# Nanobody variants against a Variovorax NIPSNAP protein

The target was a NIPSNAP protein from Variovorax.

Target sequence: MSSKHLFIEQWTPRPAWIARTPAERRAFADAVLGAIEAMKAGGIRTLGWGAADRGVDHADPAAAFWAVWEMDSAEAVAGFRQGVEASGWYTLFEQHNTTGVAQTPAQVLELLAGLPS

Starting nanobody (VHH), numbered sequentially along the chain: EVQLVESGGGLVQPGGSLRLSCAASGFTLSGDHLIGWVRRAPGKGEELVAYIIPSDGLTDYADSVKGRFTISADISKNTAYLQMNSLRVEDTAVYYCAKRTDVGDSQEIHWGQGTLVTVSS

Structure prediction before any mutation:
């Protein structure tokens, strides 16, 4: 069984993104779509993207959008991280990341139950 | 006619606070349009320091002011605010309230007249 990683992104547009024209924003979005397609060859794929439902209980008020990715290896995660940085994404979006090896609910619950007192 | 009138600027010492107001007329702040505060300092370009989308309360800030400035809107008064705390000399600028609307592939921006903020010892 291969170890898959999940990568969770949550972000809000920075003023730098807002200051761009619609045409400039569309051009950047098109480049991102091309990069998403190209990443499949490297074992990186999207599981979903969305605008956040900011009315949900315990919502993160700093997250306006989200994306979830699956990667085949730690190497793919490292490549993804480098690619996002190089694209200038973080200069346009305030983002918070969570990533890790995908585990079962039973595995995670065992870790939680075993935390020291 | 869309009008934006800023007030609340002035002279303040470093570490001080000011609250800027942007009174809107000709439209209602309850919509999904974007209201921003833009500053222009001598010899520098324009910087969008904060924005709010009043319909859902989405906000964000330039790194240079994050944690010190807070943008808000009071729909009942049709007014947007910029609370500026822990002011620094580099915050000295003319501050403009702006309403931004996308028009095709470009933006239409309605500007206020600006209000001067001077941070000096």
């Amino acid at each position: 069984m291969s170890s898959k990683h999940l990568f969770i992104e949550q972000w809000t547009p920075r003023p730098a993104w807002i200051a761009r024209t619609p045409a400039e924003r569309r051009a950047f979005a098109d480049a991102v779509l091309g990069a998403i397609e190209a990443m499949k060859a490297g074992g990186i794929r999207t599981l979903g993207w969305g605008a956040a439902d900011r009315g949900v209980d315990h919502a993160d008020p700093a997250a306006a959008f989200w994306a979830v990715w699956e990667m085949d290896s730690a190497e793919a995660v490292a490549g993804f991280r480098q690619g996002v940085e190089a694209s200038g994404w973080y200069t346009l979006f305030e983002q918070h990341n969570t990533t890790g090896v995908a585990q079962t609910p039973a595995q995670v619950l065992e870790l939680l139950a075993g935390l020291p007192s | 006619e869309v009008q934006l009138v800023e007030s609340g600027g002035g002279l303040v010492q470093p570490g001080g606070s000011l609250r800027l107001s942007c009174a809107a007329s000709g439209f209602t702040l309850s919509g999904d349009h974007l209201i921003g505060w833009v500053r222009r300092a001598p010899g520098k370009g324009e910087e969008l320091v904060a924005y709010i989308i009043p319909s859902d309360g989405l906000t964000d800030y330039a790194d240079s002011v994050k944690g010190r400035f807070t943008i808000s809107a009071d729909i009942s008064k049709n007014t947007a605010y910029l609370q500026m705390n822990s002011l620094r000399v580099e915050d000295t600028a003319v501050y403009y309230c702006a309403k931004r609307t996308d028009v095709g592939d470009s933006q239409e921006i309605h500007w206020g007249q600006g209000t001067l903020v001077t941070v000096s010892s």

All structures and changes in binding described here were computed, and none was measured in the lab.

Mutant 1. D56→A removed a carboxylate from the binder's CDR2, where D56 had just grazed target R54. The predicted outcome was a loss of affinity, so the starting design remained the baseline. The mutant could not be placed reliably on the target, but a loose attraction between the aspartate and the arginine may have been lost.

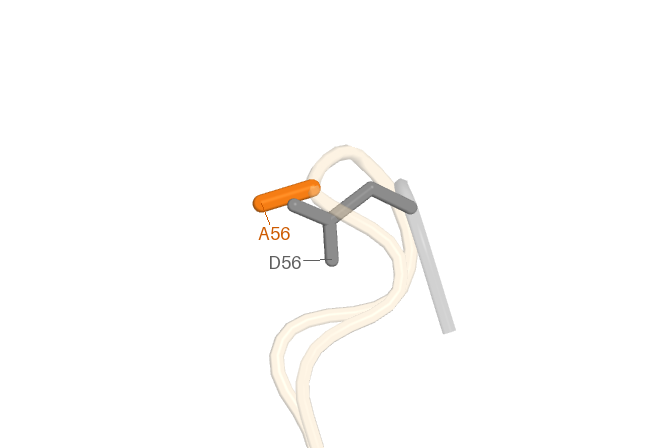
D56→A, with the old side chain gray and the new one orange; target residues, blue in the close-ups, are too distant to appear here. Dashes in these pictures mark polar contacts in a single prediction; the discussion ignores those that don't recur across predictions.

Mutant 2. L34→V + Q107→Y shortened a CDR1 leucine that rested on target I18 and replaced a CDR3 glutamine that touched target T21 and hydrogen-bonded to the backbone of target R20. Taken together, the edits were predicted to tighten binding, and both entered the baseline. V34 only brushed I18, Y107 lay against T21 without the hydrogen bond, and binder R100 now bonded to the R20 backbone. The smaller valine may have let the loops settle differently, though this comparison could not divide the credit.

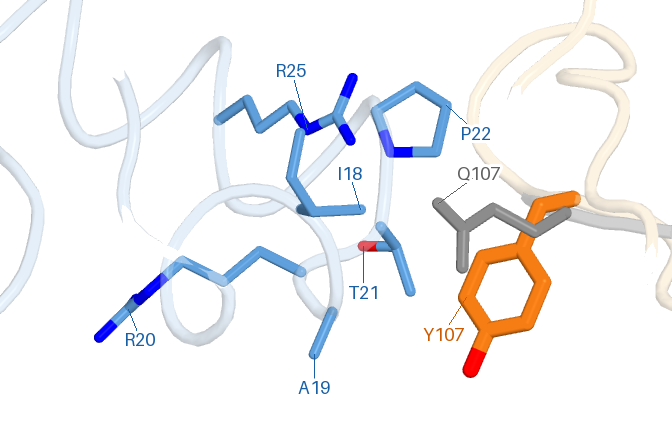
Q107→Y beside the target stretch from I18 to P22, along with R25.

Mutant 3. Y51→L replaced a CDR2 tyrosine that hydrogen-bonded to the backbone of target P13 and lay against P13, P15 and I18. With leucine introduced, modelled binding weakened sharply, and the edit was dropped. No dependable pose emerged. Leucine is hydrophobic but has neither a flat ring nor a hydroxyl, so it probably could not reproduce the tyrosine's combination of packing and hydrogen bonding.

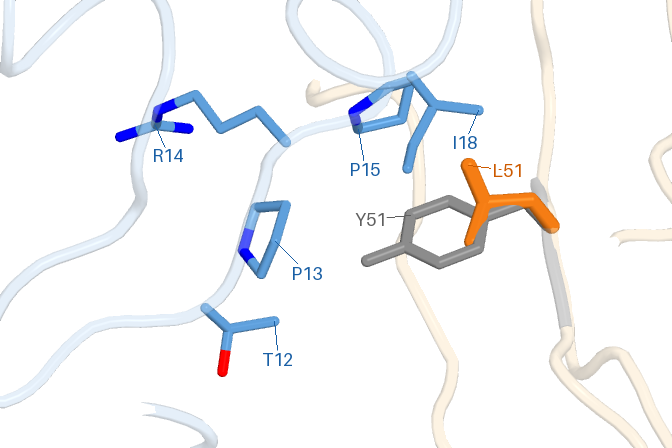
Y51→L laid onto the earlier design's pose, near target T12, P13, R14, P15 and I18.

Mutant 4. D105→E + S106→K changed neighbours in CDR3. D105 had formed a salt bridge with target R26 and met target A23 through both packing and a backbone-to-backbone hydrogen bond, while S106 skimmed target P22. In the prediction, this mutant was about as good a binder as the baseline, which was retained. E105 kept the salt bridge and still touched and bonded to A23, and K106 stayed at the fringe of P22. The longer acid apparently served much as the shorter one had.

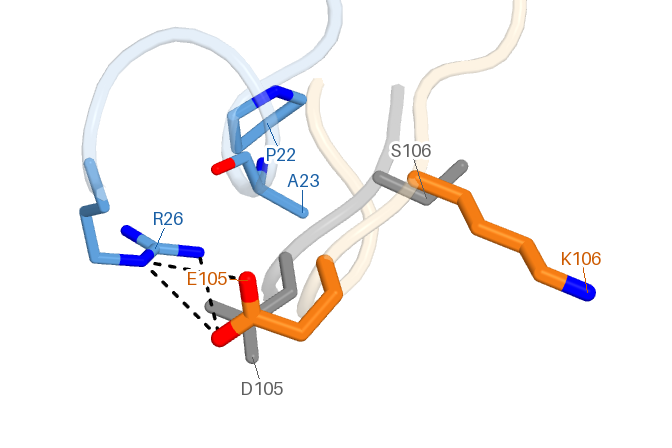
D105→E + S106→K with target P22, A23 and R26.

Mutant 5. L58→E + R100→L added a charge to CDR2 and took one from CDR3. L58 had nestled against target T12, R54 and A64, and R100 had bonded to the backbone of target I18 and R20, despite the like charge of target R25 nearby. The computed result was a large loss of affinity, and neither edit was kept. There was no trustworthy pose to inspect. Placing a carboxylate at a packing site and removing the arginine's hydrogen bonds were both plausible costs.

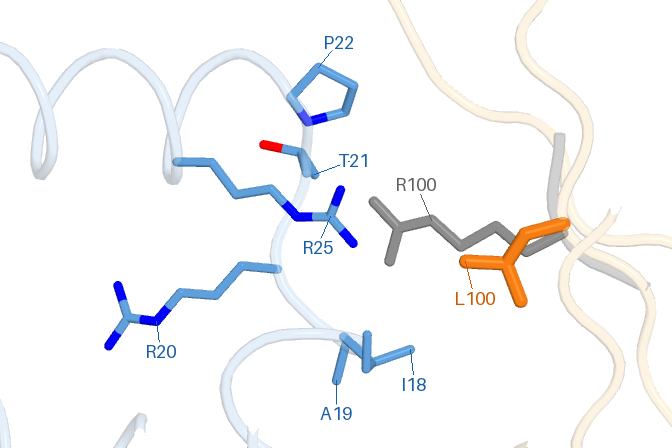
R100→L overlaid on the earlier design's pose, with target I18 to P22 and R25.

Mutant 6. Y51→W + L58→H put new rings in place of the tyrosine on target P13, P15 and I18 and the leucine on target T12, R54 and A64. As a pair, the edits were expected to leave binding far weaker than the baseline's, and they were discarded. The modelled complex was too uncertain to supply contacts. Tryptophan may have been too bulky for the tyrosine's place, histidine too polar or rigid for the leucine's, or both.

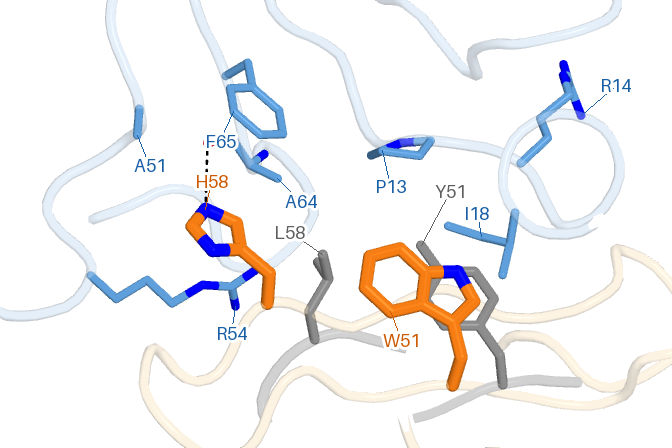
Y51→W + L58→H among target residues including P13, I18, R54 and A64.

Mutant 7. Y107→Q restored the starting glutamine where the tyrosine had leaned on target T21. Once it was back, predicted binding improved, and this mutant became the baseline. Q107 hydrogen-bonded to the backbone of target I18, while binder R100 lost its bonds to target I18 and R20 and its closeness to target R25. Glutamine may have satisfied the exposed backbone with less charge repulsion. Only L34→V now separated the baseline from the start, which identified valine as the helpful edit in mutant 2.

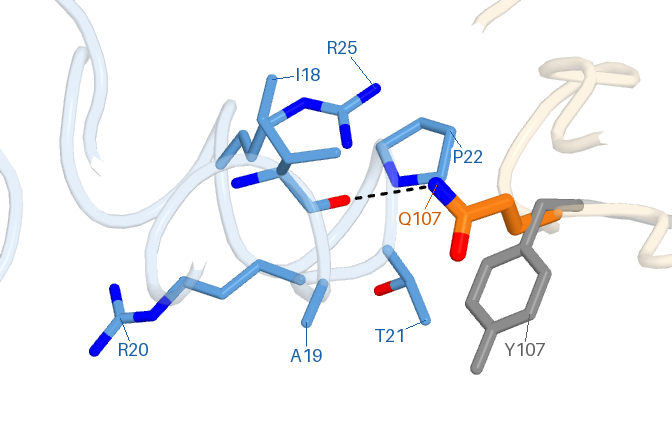
Y107→Q facing target I18, A19, R20, T21, P22 and R25.

Mutant 8. L58→F enlarged the leucine that, in this baseline, sat against target A64. The mutant was modelled as a far worse binder, so leucine stayed. No reliable pose was found. Because phenylalanine is also hydrophobic, the trouble probably lay in size or shape: a rigid ring may not fit where a compact, branched side chain does.

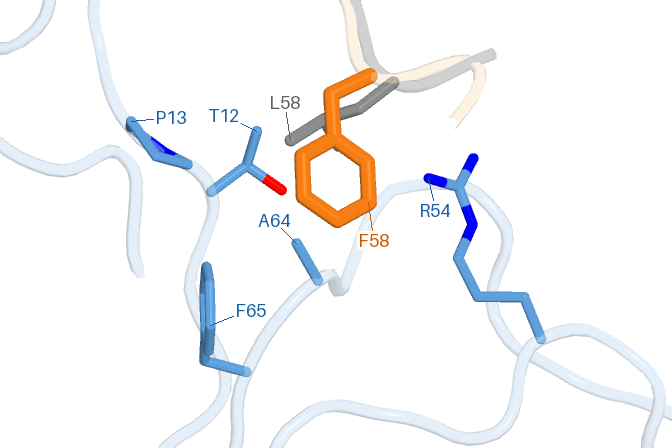
L58→F with target T12, P13, R54, A64 and F65.

Mutant 9. D102→S + D105→Y neutralized two CDR3 acids. D102 had touched target P22 and paired with target R25, while D105 had held target A23 and paired with target R26. The prediction was a steep fall in affinity, and the baseline stood. Although the mutant could not be positioned with confidence, losing the salt bridges to this positively charged helix was a likely cause. The share of each edit remained unknown.

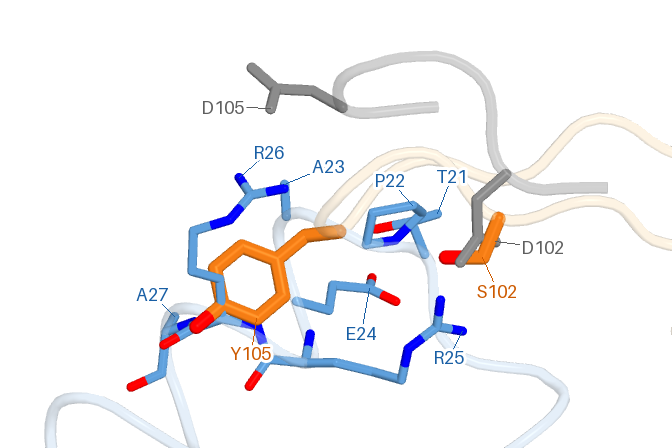
D102→S + D105→Y laid onto the earlier design's pose, beside target T21 to A27.

Mutant 10. S106→W put the largest side chain where serine had made only glancing contact with target P22. Taken alone, this edit was predicted to loosen binding greatly, and it was set aside. No credible pose resulted, and the serine's slight contact did not explain so large an effect. Since lysine had been tolerated in mutant 4, the rigid bulk of the indole may have crowded the target or distorted the loop.

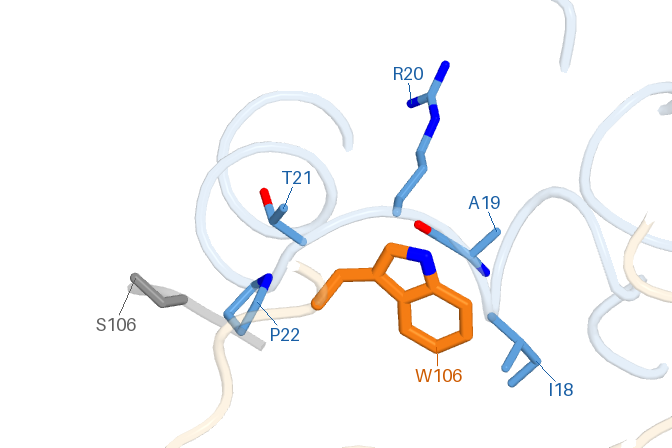
S106→W superimposed on the earlier design's pose, near target I18 to P22.

Mutant 11. D56→A + R100→Y replaced an aspartate that now made a backbone hydrogen bond with target R54 and an arginine that only skirted target I18 and A19. With both introduced, computed binding improved, and both were carried forward. A56 had no consistent target contact, Y100 touched I18 and A19 just as lightly, and binder Q107 gained packing against target T21. D56→A had been unfavourable in mutant 1, so removing positive charge near an arginine-rich helix was a tempting explanation. However, the baseline had changed since then, and R100→Y was not tested alone.

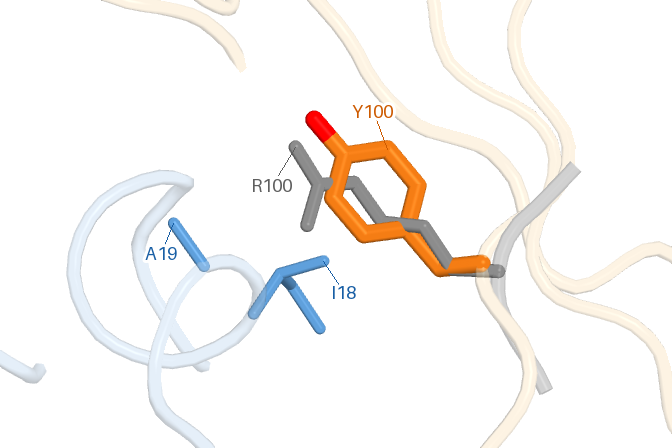
R100→Y next to target I18 and A19.

Mutant 12. G57→D added an acidic side chain to a CDR2 glycine that made a backbone hydrogen bond with target R54. The predicted outcome was essentially no change in affinity, and glycine was retained. D57 made the same bond and formed no salt bridge. A contact through the main chain can survive a change of side chain, which probably accounted for the tolerance.

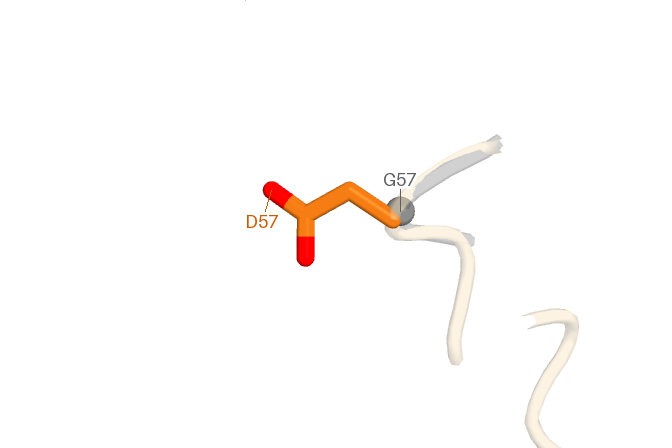
G57→D, with no target residue near enough to be drawn.

Mutant 13. Y51→I + T59→S altered the tyrosine anchored on target P13, P15 and I18, along with a CDR2 threonine that scarcely reached target T12. Together, the edits were expected to weaken binding greatly, and neither was adopted. I51 still met P15 and I18 but lost both the packing and the hydrogen bond at P13, while S59 stayed marginal. Binder L48 lost its contact with I18, and binder D60 gained one with target R14. The missing tyrosine was the likelier cause, given mutant 3.

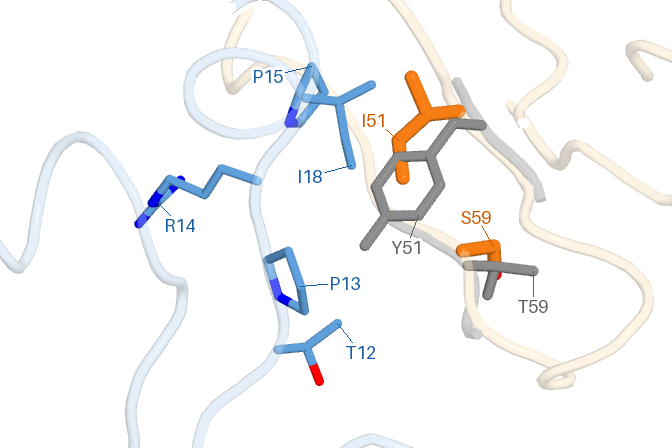
Y51→I + T59→S with target T12 to P15 and I18.

Mutant 14. Y100→I + D105→W exchanged the tyrosine lying loosely by target I18 and A19 and the aspartate that engaged target A23 and R26. By prediction, this mutant was a worse binder than the baseline, and it went no further. I100 grazed only I18. W105 spread over target P22, A23 and R26 and kept the backbone bond with A23, but could form no salt bridge. Broader packing seemingly did not make up for the charge, although the edit at 100 may also have contributed.

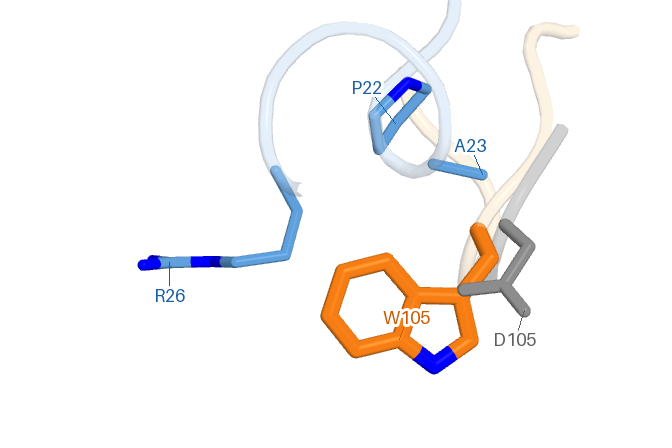
D105→W against target P22, A23 and R26.

Mutant 15. Y51→F + L58→W removed the hydroxyl from the tyrosine bonded to target P13 and enlarged the leucine on target A64. The computed outcome was a large loss of affinity, leaving the baseline unchanged. F51 contacted target P13, R14, P15 and I18 without the hydrogen bond, and W58 reached target P13, R54, A64 and F65. Binder D60 traded packing on target T12 for R14, and binder K66 no longer packed against target E94. The lost bond, a bulky W58 shifting the interface, or both may have outweighed the wider contact.

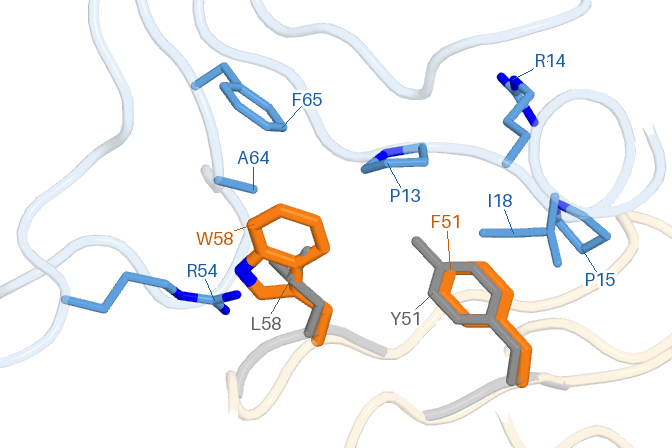
Y51→F + L58→W amid target P13 to P15, I18, R54, A64 and F65.

Mutant 16. Y51→V + Q107→W shrank the tyrosine covering target P13, P15 and I18 and replaced the glutamine, which by now bonded to the backbone of target I18 and R20 and touched T21. In combination, the edits were predicted to make binding far weaker, and both were rejected. The binder's placement was uncertain. Valine probably shared the shortcomings of leucine and isoleucine at 51, and tryptophan could not both donate and accept hydrogen bonds as the glutamine's amide could.

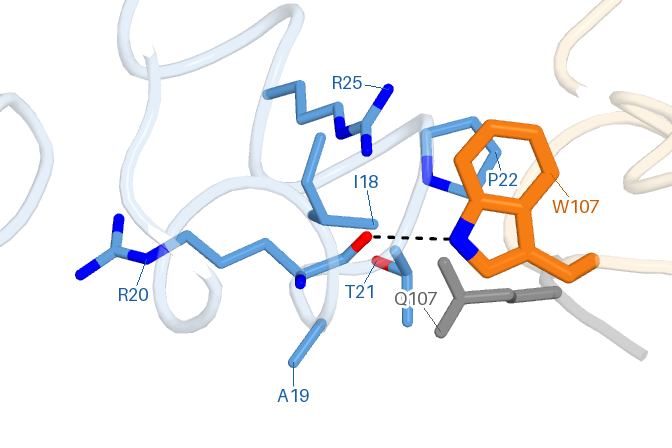
Q107→W beside target I18 to P22 and R25.

Mutant 17. Y51→L + D102→I placed aliphatic side chains where the tyrosine had gripped target P13, P15 and I18 and the aspartate had met target P22 and R25. When both were introduced, modelled binding fell steeply, and the baseline held. No convincing pose was obtained. Y51→L had been very costly by itself on an earlier baseline, so the result said little about the separate worth of the D102 salt bridge.

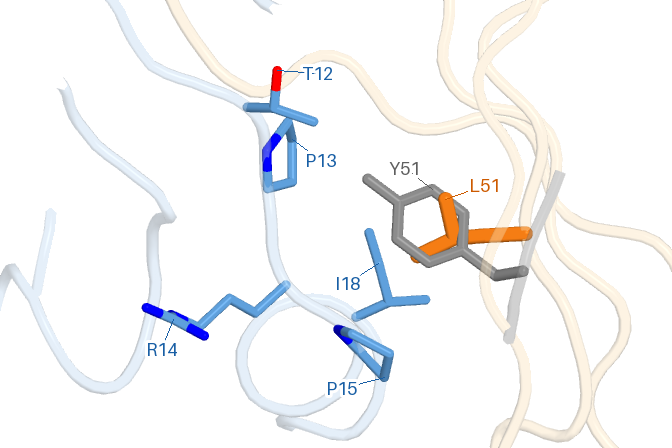
Y51→L with target T12, P13, R14, P15 and I18.

Mutant 18. D105→G deleted the side chain that rested on target A23 and paired with target R26. The mutant was predicted to be a poorer binder than the baseline, so aspartate stayed. G105 preserved the backbone bond with A23 but lost the packing and the salt bridge. This single edit suggested that the acidic side chain itself mattered, in keeping with the tolerance of glutamate, though glycine may also have made the loop floppier.

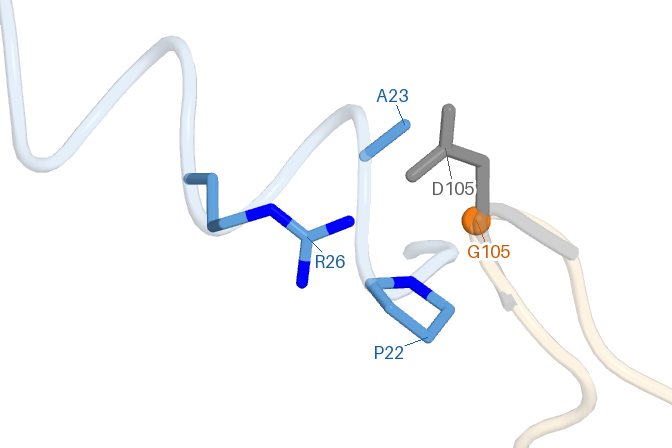
D105→G near target P22, A23 and R26.

Mutant 19. V34→L + Q107→Y lengthened the valine at the edge of target I18 and replaced the glutamine that bonded to target I18 and R20 and touched T21. The predicted outcome was a large loss of affinity, and neither edit was retained. L34 pressed on I18, while Y107 lay along target T21, P22 and R25 and hydrogen-bonded to R25, giving up the backbone bonds. Mutants 2 and 7 had together favoured valine and glutamine here, so both edits probably hurt despite their added contacts.

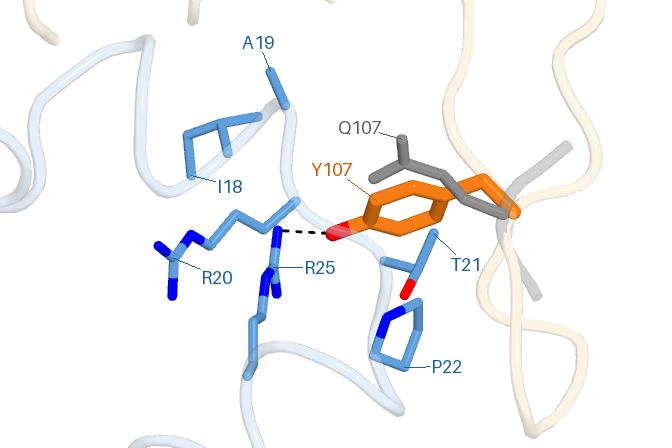
Q107→Y alongside target I18 to P22 and R25.

The best design overall was mutant 11, which carried L34→V + D56→A + R100→Y. It had a confidently modelled interface and was predicted to bind far better than the start.

Final sequence: EVQLVESGGGLVQPGGSLRLSCAASGFTLSGDHVIGWVRRAPGKGEELVAYIIPSAGLTDYADSVKGRFTISADISKNTAYLQMNSLRVEDTAVYYCAKYTDVGDSQEIHWGQGTLVTVSS

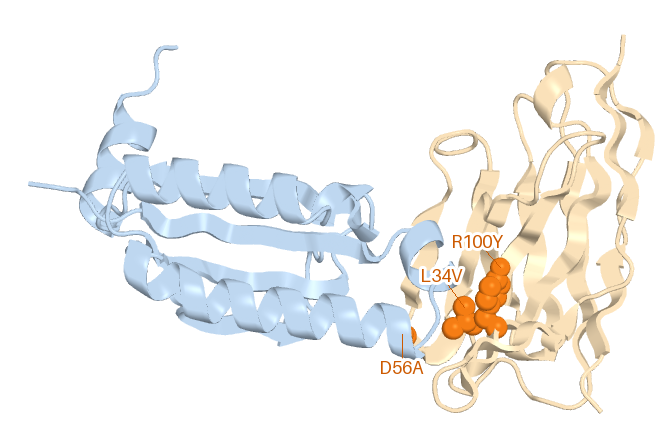
The whole final complex, with the target pale blue, the binder pale orange and the side chains that differ from the start as orange spheres.

On the CDR2 side, the predictions favoured tyrosine at binder position 51, with its ring against target P13, P15 and I18 and a hydrogen bond to the P13 backbone. Every mutant lacking it fared far worse, though only leucine was tried alone. Binder position 58 suited a compact hydrophobic residue, leucine, against target A64. Around these sat contacts that were never edited: binder L48 on target P15 and I18, binder D60 on target T12 and P15, and salt bridges from binder D63 and K66 to target R14 and E94, respectively.

In CDR3, the predictions favoured acids facing the target's helical arginines: aspartate or glutamate at 105 for R26 and, on weaker evidence, aspartate at 102 for R25. They preferred glutamine at 107, bonded to the backbone of target I18 and R20. At the binder's periphery they favoured valine over leucine at 34, and Y100 in company with A56. They argued against replacing Y51, removing the CDR3 acids, or placing bulky aromatics at binder positions 58, 105, 106 or 107, even where the larger side chain touched more of the target.